Researcher: What surface does this nanobody cover on its target, a signaling protein from Lactobacillus delbrueckii?

The target, possibly one domain of the protein, is: MQEKEELKQYLIDHLDEAIEKHYLQVYYQPVIRTLTGRLCGAEALIRWIDPVKGFLSPDDFSPLFEEMNLSYKVDRYVIQEVTQGLRGRIDKGILQ

The starting nanobody is: QVQLVETGGGLVQPGGSLRLSCAASGFNFDDYNFGWARQVPGKGLEWVSYILDNGFTIYQDSVKGRFTISRDNAKSTVYLQMNSLKPEDTAVYYCATHSPYSDSLGEDVSWGQGTQVTVSS

Co-folded model of the target and the binder:
Amino acid sequence: MQEKEELKQYLIDHLDEAIEKHYLQVYYQPVIRTLTGRLCGAEALIRWIDPVKGFLSPDDFSPLFEEMNLSYKVDRYVIQEVTQGLRGRIDKGILQ
Amino acid sequence: QVQLVETGGGLVQPGGSLRLSCAASGFNFDDYNFGWARQVPGKGLEWVSYILDNGFTIYQDSVKGRFTISRDNAKSTVYLQMNSLKPEDTAVYYCATHSPYSDSLGEDVSWGQGTQVTVSS
Repeated sequence: MQEKEELKQYLIDHLDEAIEKHYLQVYYQPVIRTLTGRLCGAEALIRWIDPVKGFLSPDDFSPLFEEMNLSYKVDRYVIQEVTQGLRGRIDKGILQ
Repeated sequence: QVQLVETGGGLVQPGGSLRLSCAASGFNFDDYNFGWARQVPGKGLEWVSYILDNGFTIYQDSVKGRFTISRDNAKSTVYLQMNSLKPEDTAVYYCATHSPYSDSLGEDVSWGQGTQVTVSS
């Protein structure tokens, strides 16, 4: 209980740093048709890899930032990362 | 099945160096993020460093400048080069990995069995 409230405060206090230092990362998961095995698109995934808190789940931060009206910072970061050229697509060979 | 095996631990004097290795198998190494965590006796687990699938690295402040994480995708191995070791670096060091594509982040962290590092005169 106390640890969860401390995590919420940490996330609020460190969101700007996570954006600036790229602790937030954007990944692209290929969408494959289960029955055919064919690629049908890509889904953008947001991950927070934190130097203190470790691998954070979106379930830890997305509802919090919606509640606190901070989601626009994450959304803006994602758009910026997508427009700058997408290491996930290059690394996966999905779209060259 | 995901398997992680740490090696390279041991006893070293303060100021010395060690290189830890984490050999990985059972999954597509290139797509995974890796981290090193440590547990000091009587204390909780603390993260030390990460290397992401794209090569991006993250360090906790107490090890910046002393530790270097790297990966060799051809050998499916992650390394932690530890220089200027201090007695407070004494811990069991664990290699950890997760897929950024997993539906259940945090719960899908896989751990090695750990390797002991002891920094003492």

Modeller: It covers a patch of strands and loops. The target's strands present Gln25, Tyr27 and Arg47, while its loops supply a largely hydrophobic surface around Ile49, Pro51 and Phe55. Numbering runs sequentially along each chain and follows no antibody scheme. All structures and binding effects are computed, with no experimental test.

Researcher: What happens with Asn54Gln and Gly106Met in the binder?

Modeller: The pair is predicted to weaken binding greatly. Asn54 in CDR2 hydrogen bonds to target Gln25, and Gly106 in CDR3 grazes target Phe55. The mutant has no reliable placement. Both side chains grow and might fit poorly, but their effects cannot be separated.

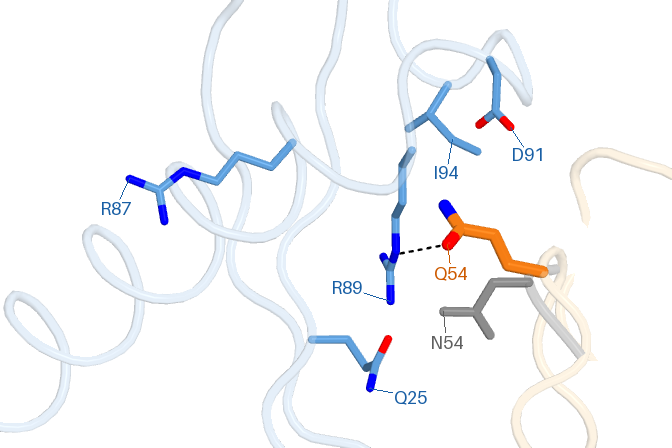
Asn54Gln is shown with target residues including Gln25, with the old side chain gray, the new one orange and the target's residues blue. In every panel, a dashed line is a polar contact in that particular model; the description keeps to bonds found in a majority of the models.

Researcher: And Glu107Lys on the starting design?

Modeller: That mutant ranks far lower. Glu107 in CDR3 has no lasting contact with the target, yet reversing its charge leaves the binding arrangement uncertain. The contacts do not explain this result.

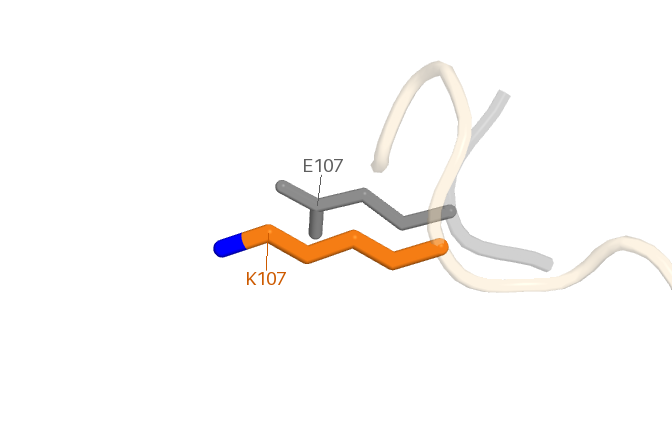
Glu107Lys is laid onto the earlier design's pose, with no target residue close enough to draw.

Researcher: How does Tyr50Leu fare?

Modeller: It is predicted to be very damaging. Tyr50 in CDR2 lies against target Ile49, Asp50, Pro51, Gly54 and Phe55, and hydrogen bonds to the backbone of that Asp50 and Gly54. No convincing complex emerges with leucine, which is hydrophobic but probably cannot cover this loop as a broad, flat ring does.

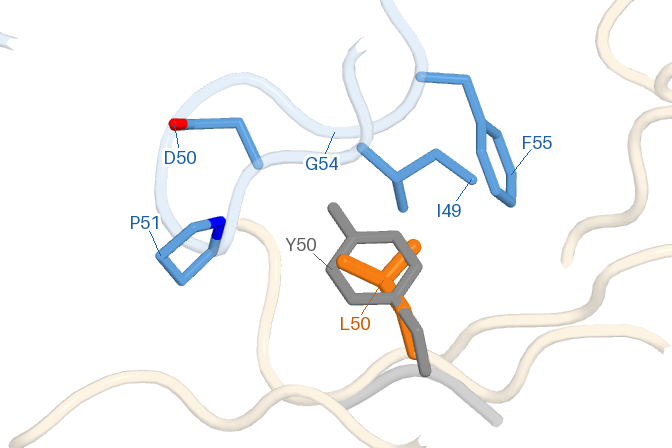
Tyr50Leu appears with target Ile49, Asp50, Pro51, Gly54 and Phe55.

Researcher: What about Ile58Leu?

Modeller: This is expected to reduce affinity sharply. Ile58 in CDR2 nestles against target Tyr23, Ile49 and Pro51, whereas the mutant cannot be placed with confidence. The two side chains match in size and differ in branching, which suggests that shape matters here.

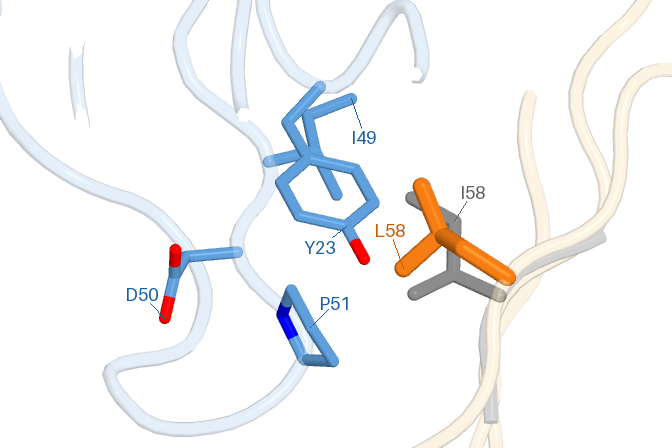
Ile58Leu is drawn with target Tyr23, Ile49, Asp50 and Pro51.

Researcher: What does Gly35Tyr do?

Modeller: It is predicted to be very harmful. Gly35 in CDR1 only brushes target Phe55, and the tyrosine version finds no dependable orientation. There may be too little room for a ring where glycine has only a hydrogen.

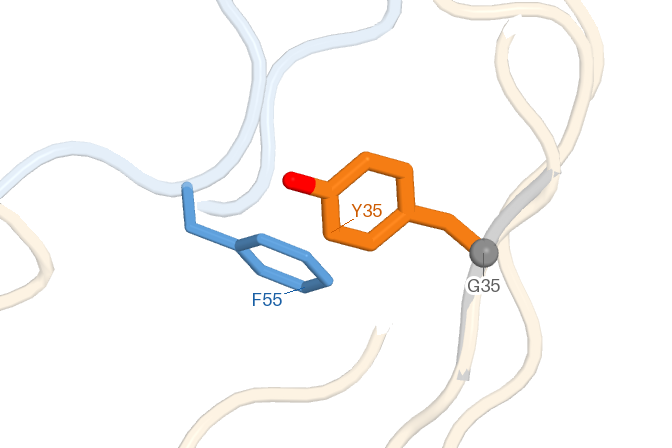
Gly35Tyr is laid onto the earlier design's pose beside target Phe55.

Researcher: How does Tyr101His compare?

Modeller: It ranks far below the starting design. Tyr101 in CDR3 rests along the target strand at Tyr27, Tyr28 and Gln29, and the mutant's contacts are unresolved. Histidine's smaller, more polar ring plausibly covers that strand less well.

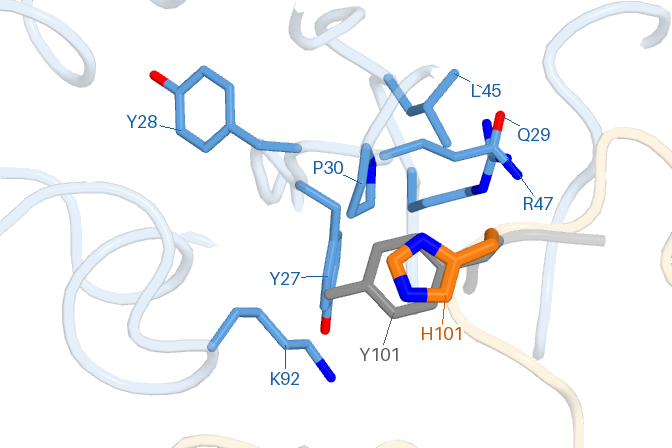
Tyr101His is overlaid on the earlier pose, with target residues including Tyr27, Tyr28 and Gln29.

Researcher: Suppose Tyr50His comes together with Asp53Ser?

Modeller: Together they are predicted to weaken binding severely. Binder Tyr50 covers the target loop from Ile49 to Phe55, while Asp53, also in CDR2, touches and hydrogen bonds to target Tyr27. The mutant gives no trustworthy pose. Histidine may be too small and polar, or serine too short, but neither is examined alone.

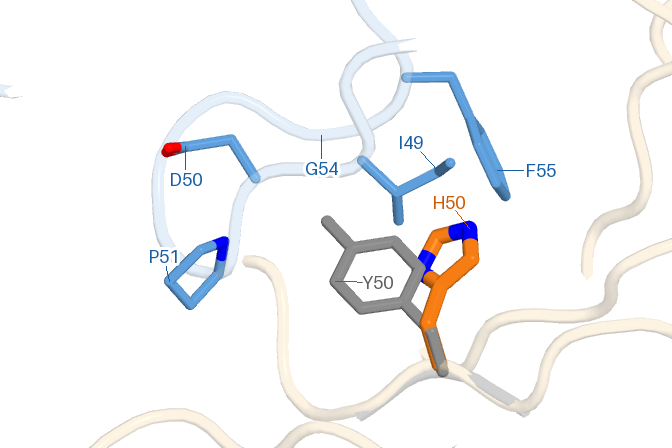
Tyr50His is overlaid on the earlier pose, with target Ile49, Asp50, Pro51, Gly54 and Phe55.

Researcher: What is the prediction for Leu52His?

Modeller: It is expected to reduce affinity greatly. Leu52 in CDR2 sits against target Gln25 and Ile49, and with histidine the docking becomes uncertain. A rigid, polar ring is probably a poorer partner for that isoleucine.

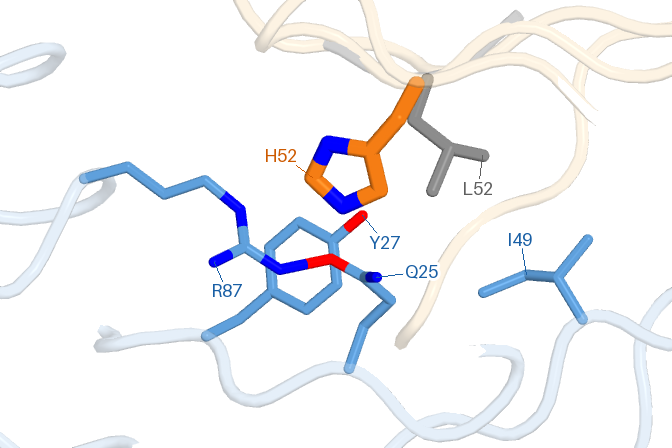
Leu52His is laid onto the earlier pose, with target residues including Gln25, Tyr27 and Ile49.

Researcher: And Ile58Thr with Tyr59Val?

Modeller: This mutant ranks lower, so the starting sequence remains the best design so far. Binder Ile58 contacts target Tyr23, Ile49 and Pro51, and neighboring Tyr59 just reaches that proline. The new contacts cannot be assigned reliably. Threonine keeps isoleucine's branching but offers less hydrophobic surface, a possible cost that cannot be separated from the valine's effect.

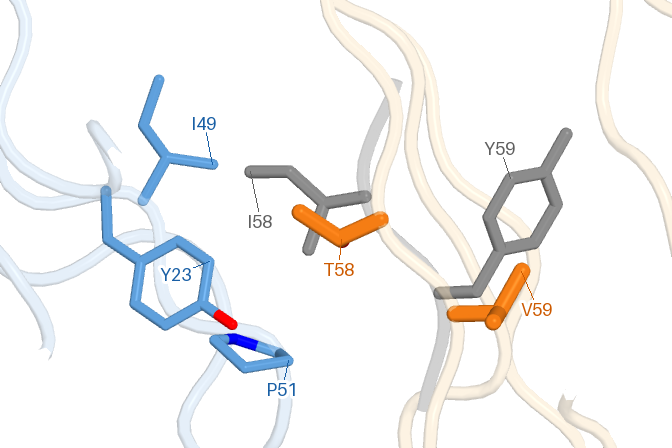
Ile58Thr and Tyr59Val are shown with target Tyr23, Ile49 and Pro51.

Researcher: What follows from Pro100Ala?

Modeller: The mutation is predicted to be highly damaging. Pro100 in CDR3 leans on target Tyr27, and its backbone hydrogen bonds to target Arg47. Alanine yields no clear binding mode. Proline's ring may both supply packing surface and hold the backbone in position for that bond.

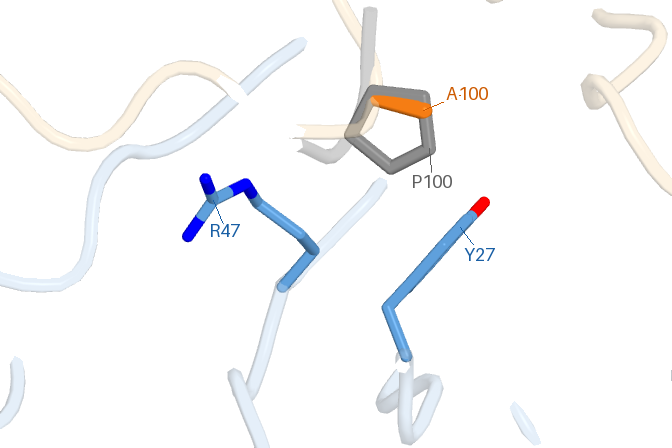
Pro100Ala appears with target Tyr27 and Arg47.

Researcher: How about Asn33Leu?

Modeller: It is predicted to strengthen binding, and the mutant becomes the best design so far. Asn33 in CDR1 hydrogen bonds to target Tyr27, whereas leucine settles against target Ile49 and Phe55. The bond from binder Asn54 to target Gln25 also disappears. Covering those hydrophobic side chains seems to outweigh the lost hydrogen bonds, perhaps because water can satisfy the freed polar groups.

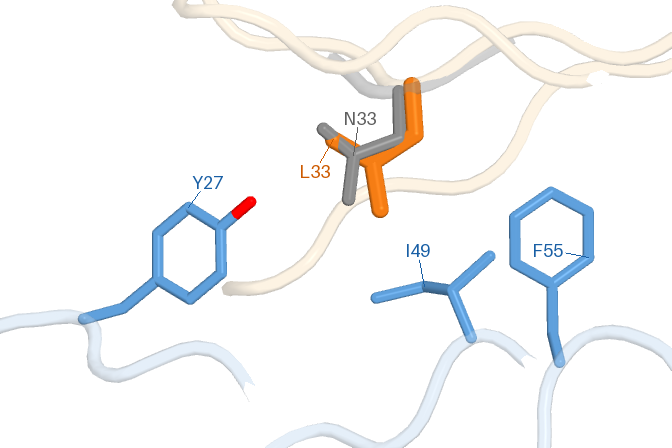
Asn33Leu is drawn with target Tyr27, Ile49 and Phe55.

Researcher: With Leu33 carried forward, what does Ile58Leu do?

Modeller: It is again predicted to be very harmful. Isoleucine still fits against target Tyr23, Ile49 and Pro51, and leucine again leaves the complex poorly defined. The apparent preference for isoleucine's shape holds in both backgrounds.

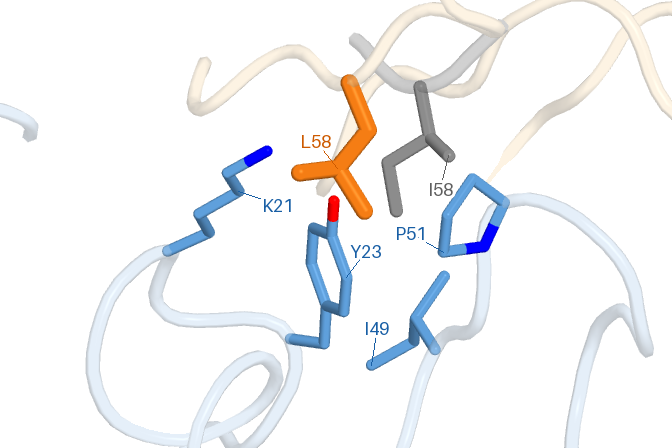
Ile58Leu is shown with target Lys21, Tyr23, Ile49 and Pro51.

Researcher: And Phe56Asp?

Modeller: That ranks far lower than the best design so far. Phe56 in CDR2 lies against target His22, and the mutant has no credible placement. A short, charged side chain presumably cannot replace the contact between those rings.

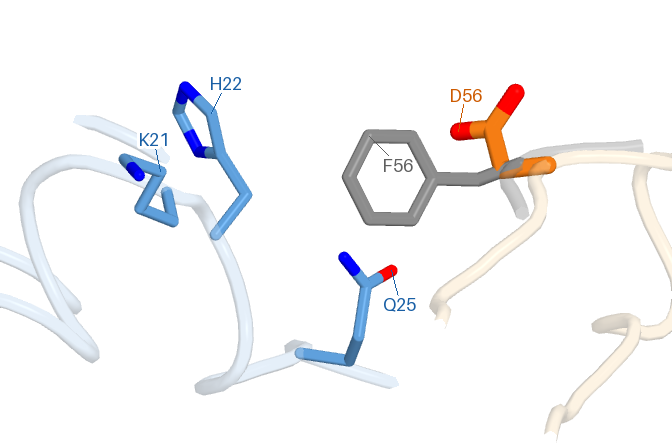
Phe56Asp appears with target Lys21, His22 and Gln25.

Researcher: What about combining Leu33Asp and His98Val?

Modeller: The combination is expected to reduce affinity steeply. Binder Leu33 contacts target Ile49 and Phe55, and His98 in CDR3 meets the same phenylalanine. Where the mutant would sit is unclear. Burying a charge against that hydrophobic patch is likely to be costly, though the valine may contribute too.

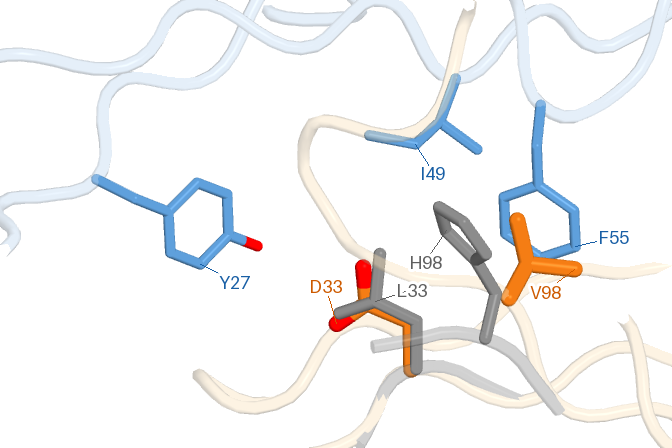
Leu33Asp and His98Val are overlaid on the earlier pose, with target Tyr27, Ile49 and Phe55.

Researcher: How does Leu105Gly fare?

Modeller: It is predicted to be advantageous, and Gly105 joins Leu33 in the best design so far. Leu105 in CDR3 rests on target Arg47, Ser57 and Pro58 in the starting design, but only skims target Asp59 once Leu33 is present. Glycine lightly touches target Phe55, Leu56 and Ser57. Nearby, binder Asp103 gains a backbone hydrogen bond to target Ser57, and binder Gly106 bonds backbone to backbone with target Phe55. Removing an underused side chain may let the loop lie more snugly.

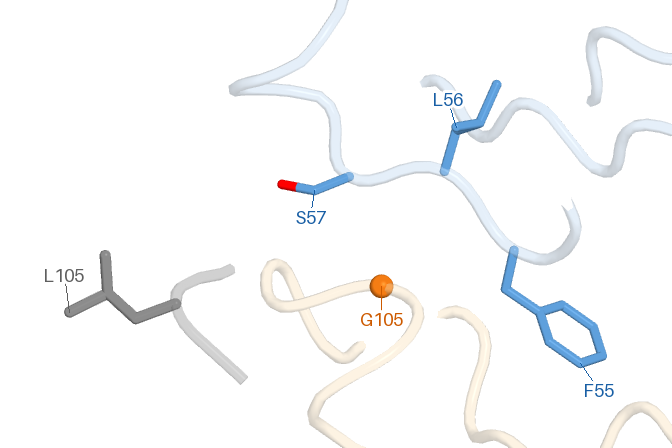
Leu105Gly is shown with target Phe55, Leu56 and Ser57, with the old binder laid onto the new pose.

Researcher: What do Ile58Phe and Asp103Gln do to that design?

Modeller: They are predicted to weaken binding greatly. Binder Ile58 has its usual target partners, Tyr23, Ile49 and Pro51, while Asp103 in CDR3 forms a salt bridge with target Arg47. No reliable complex emerges for the mutant. Phenylalanine may crowd its site and glutamine lacks the bridge's charge, so either or both could be responsible.

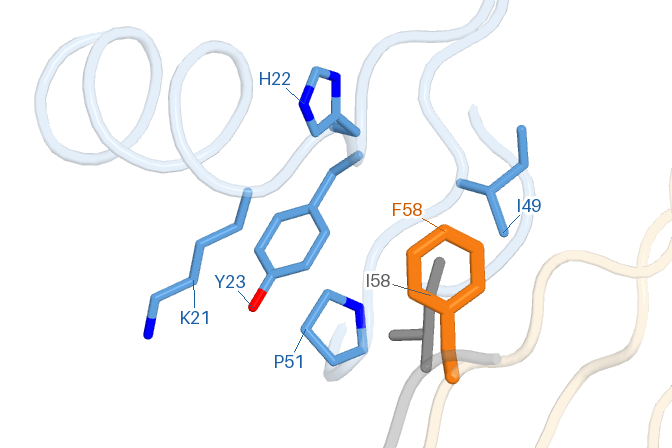
Ile58Phe is drawn with target residues including Tyr23, Ile49 and Pro51.

Researcher: And His98Thr together with Glu107Lys?

Modeller: This pair is expected to enhance affinity, and both mutations are carried forward. Thr98 keeps histidine's contact with target Phe55. Where Glu107 has no stable partner, Lys107 lies against target Ser57 and Asp60 and forms a salt bridge with the latter. Binder Gly105 gains a backbone hydrogen bond to target Arg47. Meanwhile, binder Asp103 loses its links to target Arg47 and Ser57, and binder Gly106 loses its bond to target Phe55.

The new charge pair plausibly helps, but Glu107Lys alone ranks far lower in the starting design. Its value therefore seems to depend on Thr98, the earlier mutations or both.

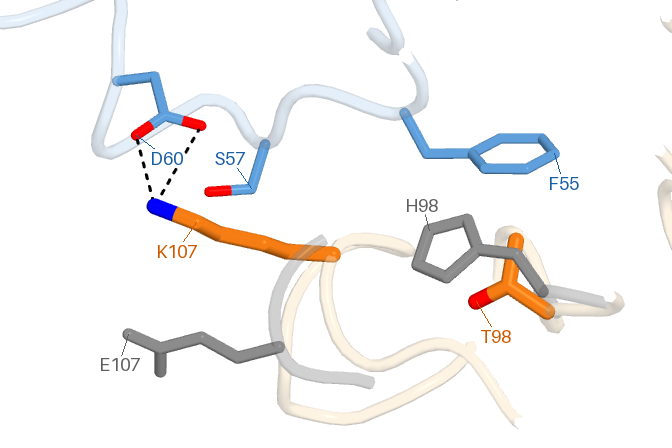
Glu107Lys and His98Thr appear with target Phe55, Ser57 and Asp60, with the old binder laid onto the new pose.

Researcher: What happens with Tyr50Phe and Asn54Gln?

Modeller: They are predicted to be tolerated, ranking about the same, so the best design so far stays unchanged. Phe50 retains the packing against target Ile49, Asp50, Pro51, Gly54 and Phe55 without tyrosine's hydrogen bonds. Binder Asn54 by now only grazes target Gln25, and glutamine makes no persistent contact. The ring at position 50 appears to matter more than its hydroxyl, although paired mutations could mask each other's effects.

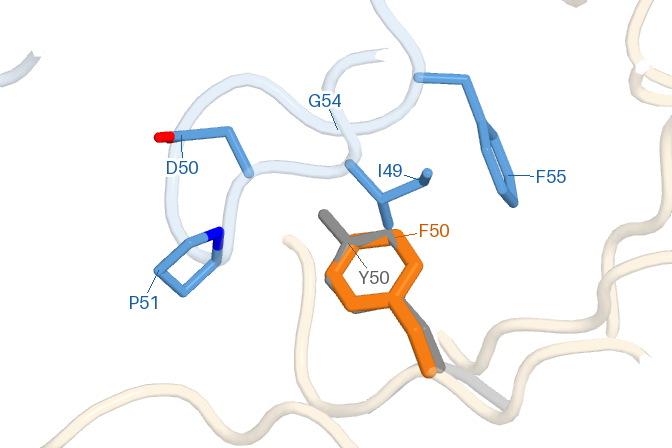
Tyr50Phe is shown with target Ile49, Asp50, Pro51, Gly54 and Phe55.

Researcher: Which design is best overall?

Modeller: The one carrying Asn33Leu, His98Thr, Leu105Gly and Glu107Lys. It ranks far higher than the start, and its interface is predicted with moderate confidence.

Its sequence is: QVQLVETGGGLVQPGGSLRLSCAASGFNFDDYLFGWARQVPGKGLEWVSYILDNGFTIYQDSVKGRFTISRDNAKSTVYLQMNSLKPEDTAVYYCATTSPYSDSGGKDVSWGQGTQVTVSS

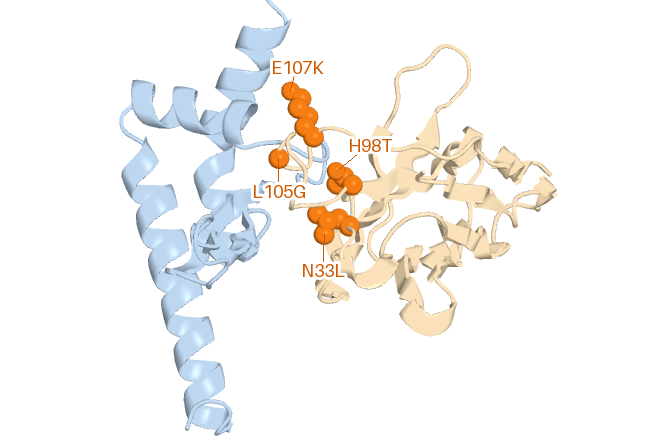
The whole final complex shows the target in pale blue and the binder in pale orange, with side chains that differ from the start as orange spheres.

Researcher: So what does this target want from a binder?

Modeller: The predictions favor close, mostly hydrophobic cover over target Ile49 and Phe55, supplied by binder Leu33, Trp47, Tyr50, Leu52, Thr98 and Val109. Position 50 suits a six-membered aromatic ring, and position 58 suits isoleucine against target Tyr23, Ile49 and Pro51.

Around that center, they favor binder Phe56 against target His22, and binder Asp53, Pro100 and Tyr101 around target Tyr27. The backbones of binder Pro100 and Gly105 engage target Arg47. Lysine at binder position 107 can pair with target Asp60, though it is favored only alongside the other retained mutations.

They disfavor bulk at binder position 35, leucine at 50 or 58, alanine at 100, and polar replacements for the packing side chains at 52, 56 and 101. A charge at 33 also looks unfavorable, though that evidence comes from a double mutant. Some hydrogen bonds appear expendable, provided the side chains covering the hydrophobic patch keep their close fit.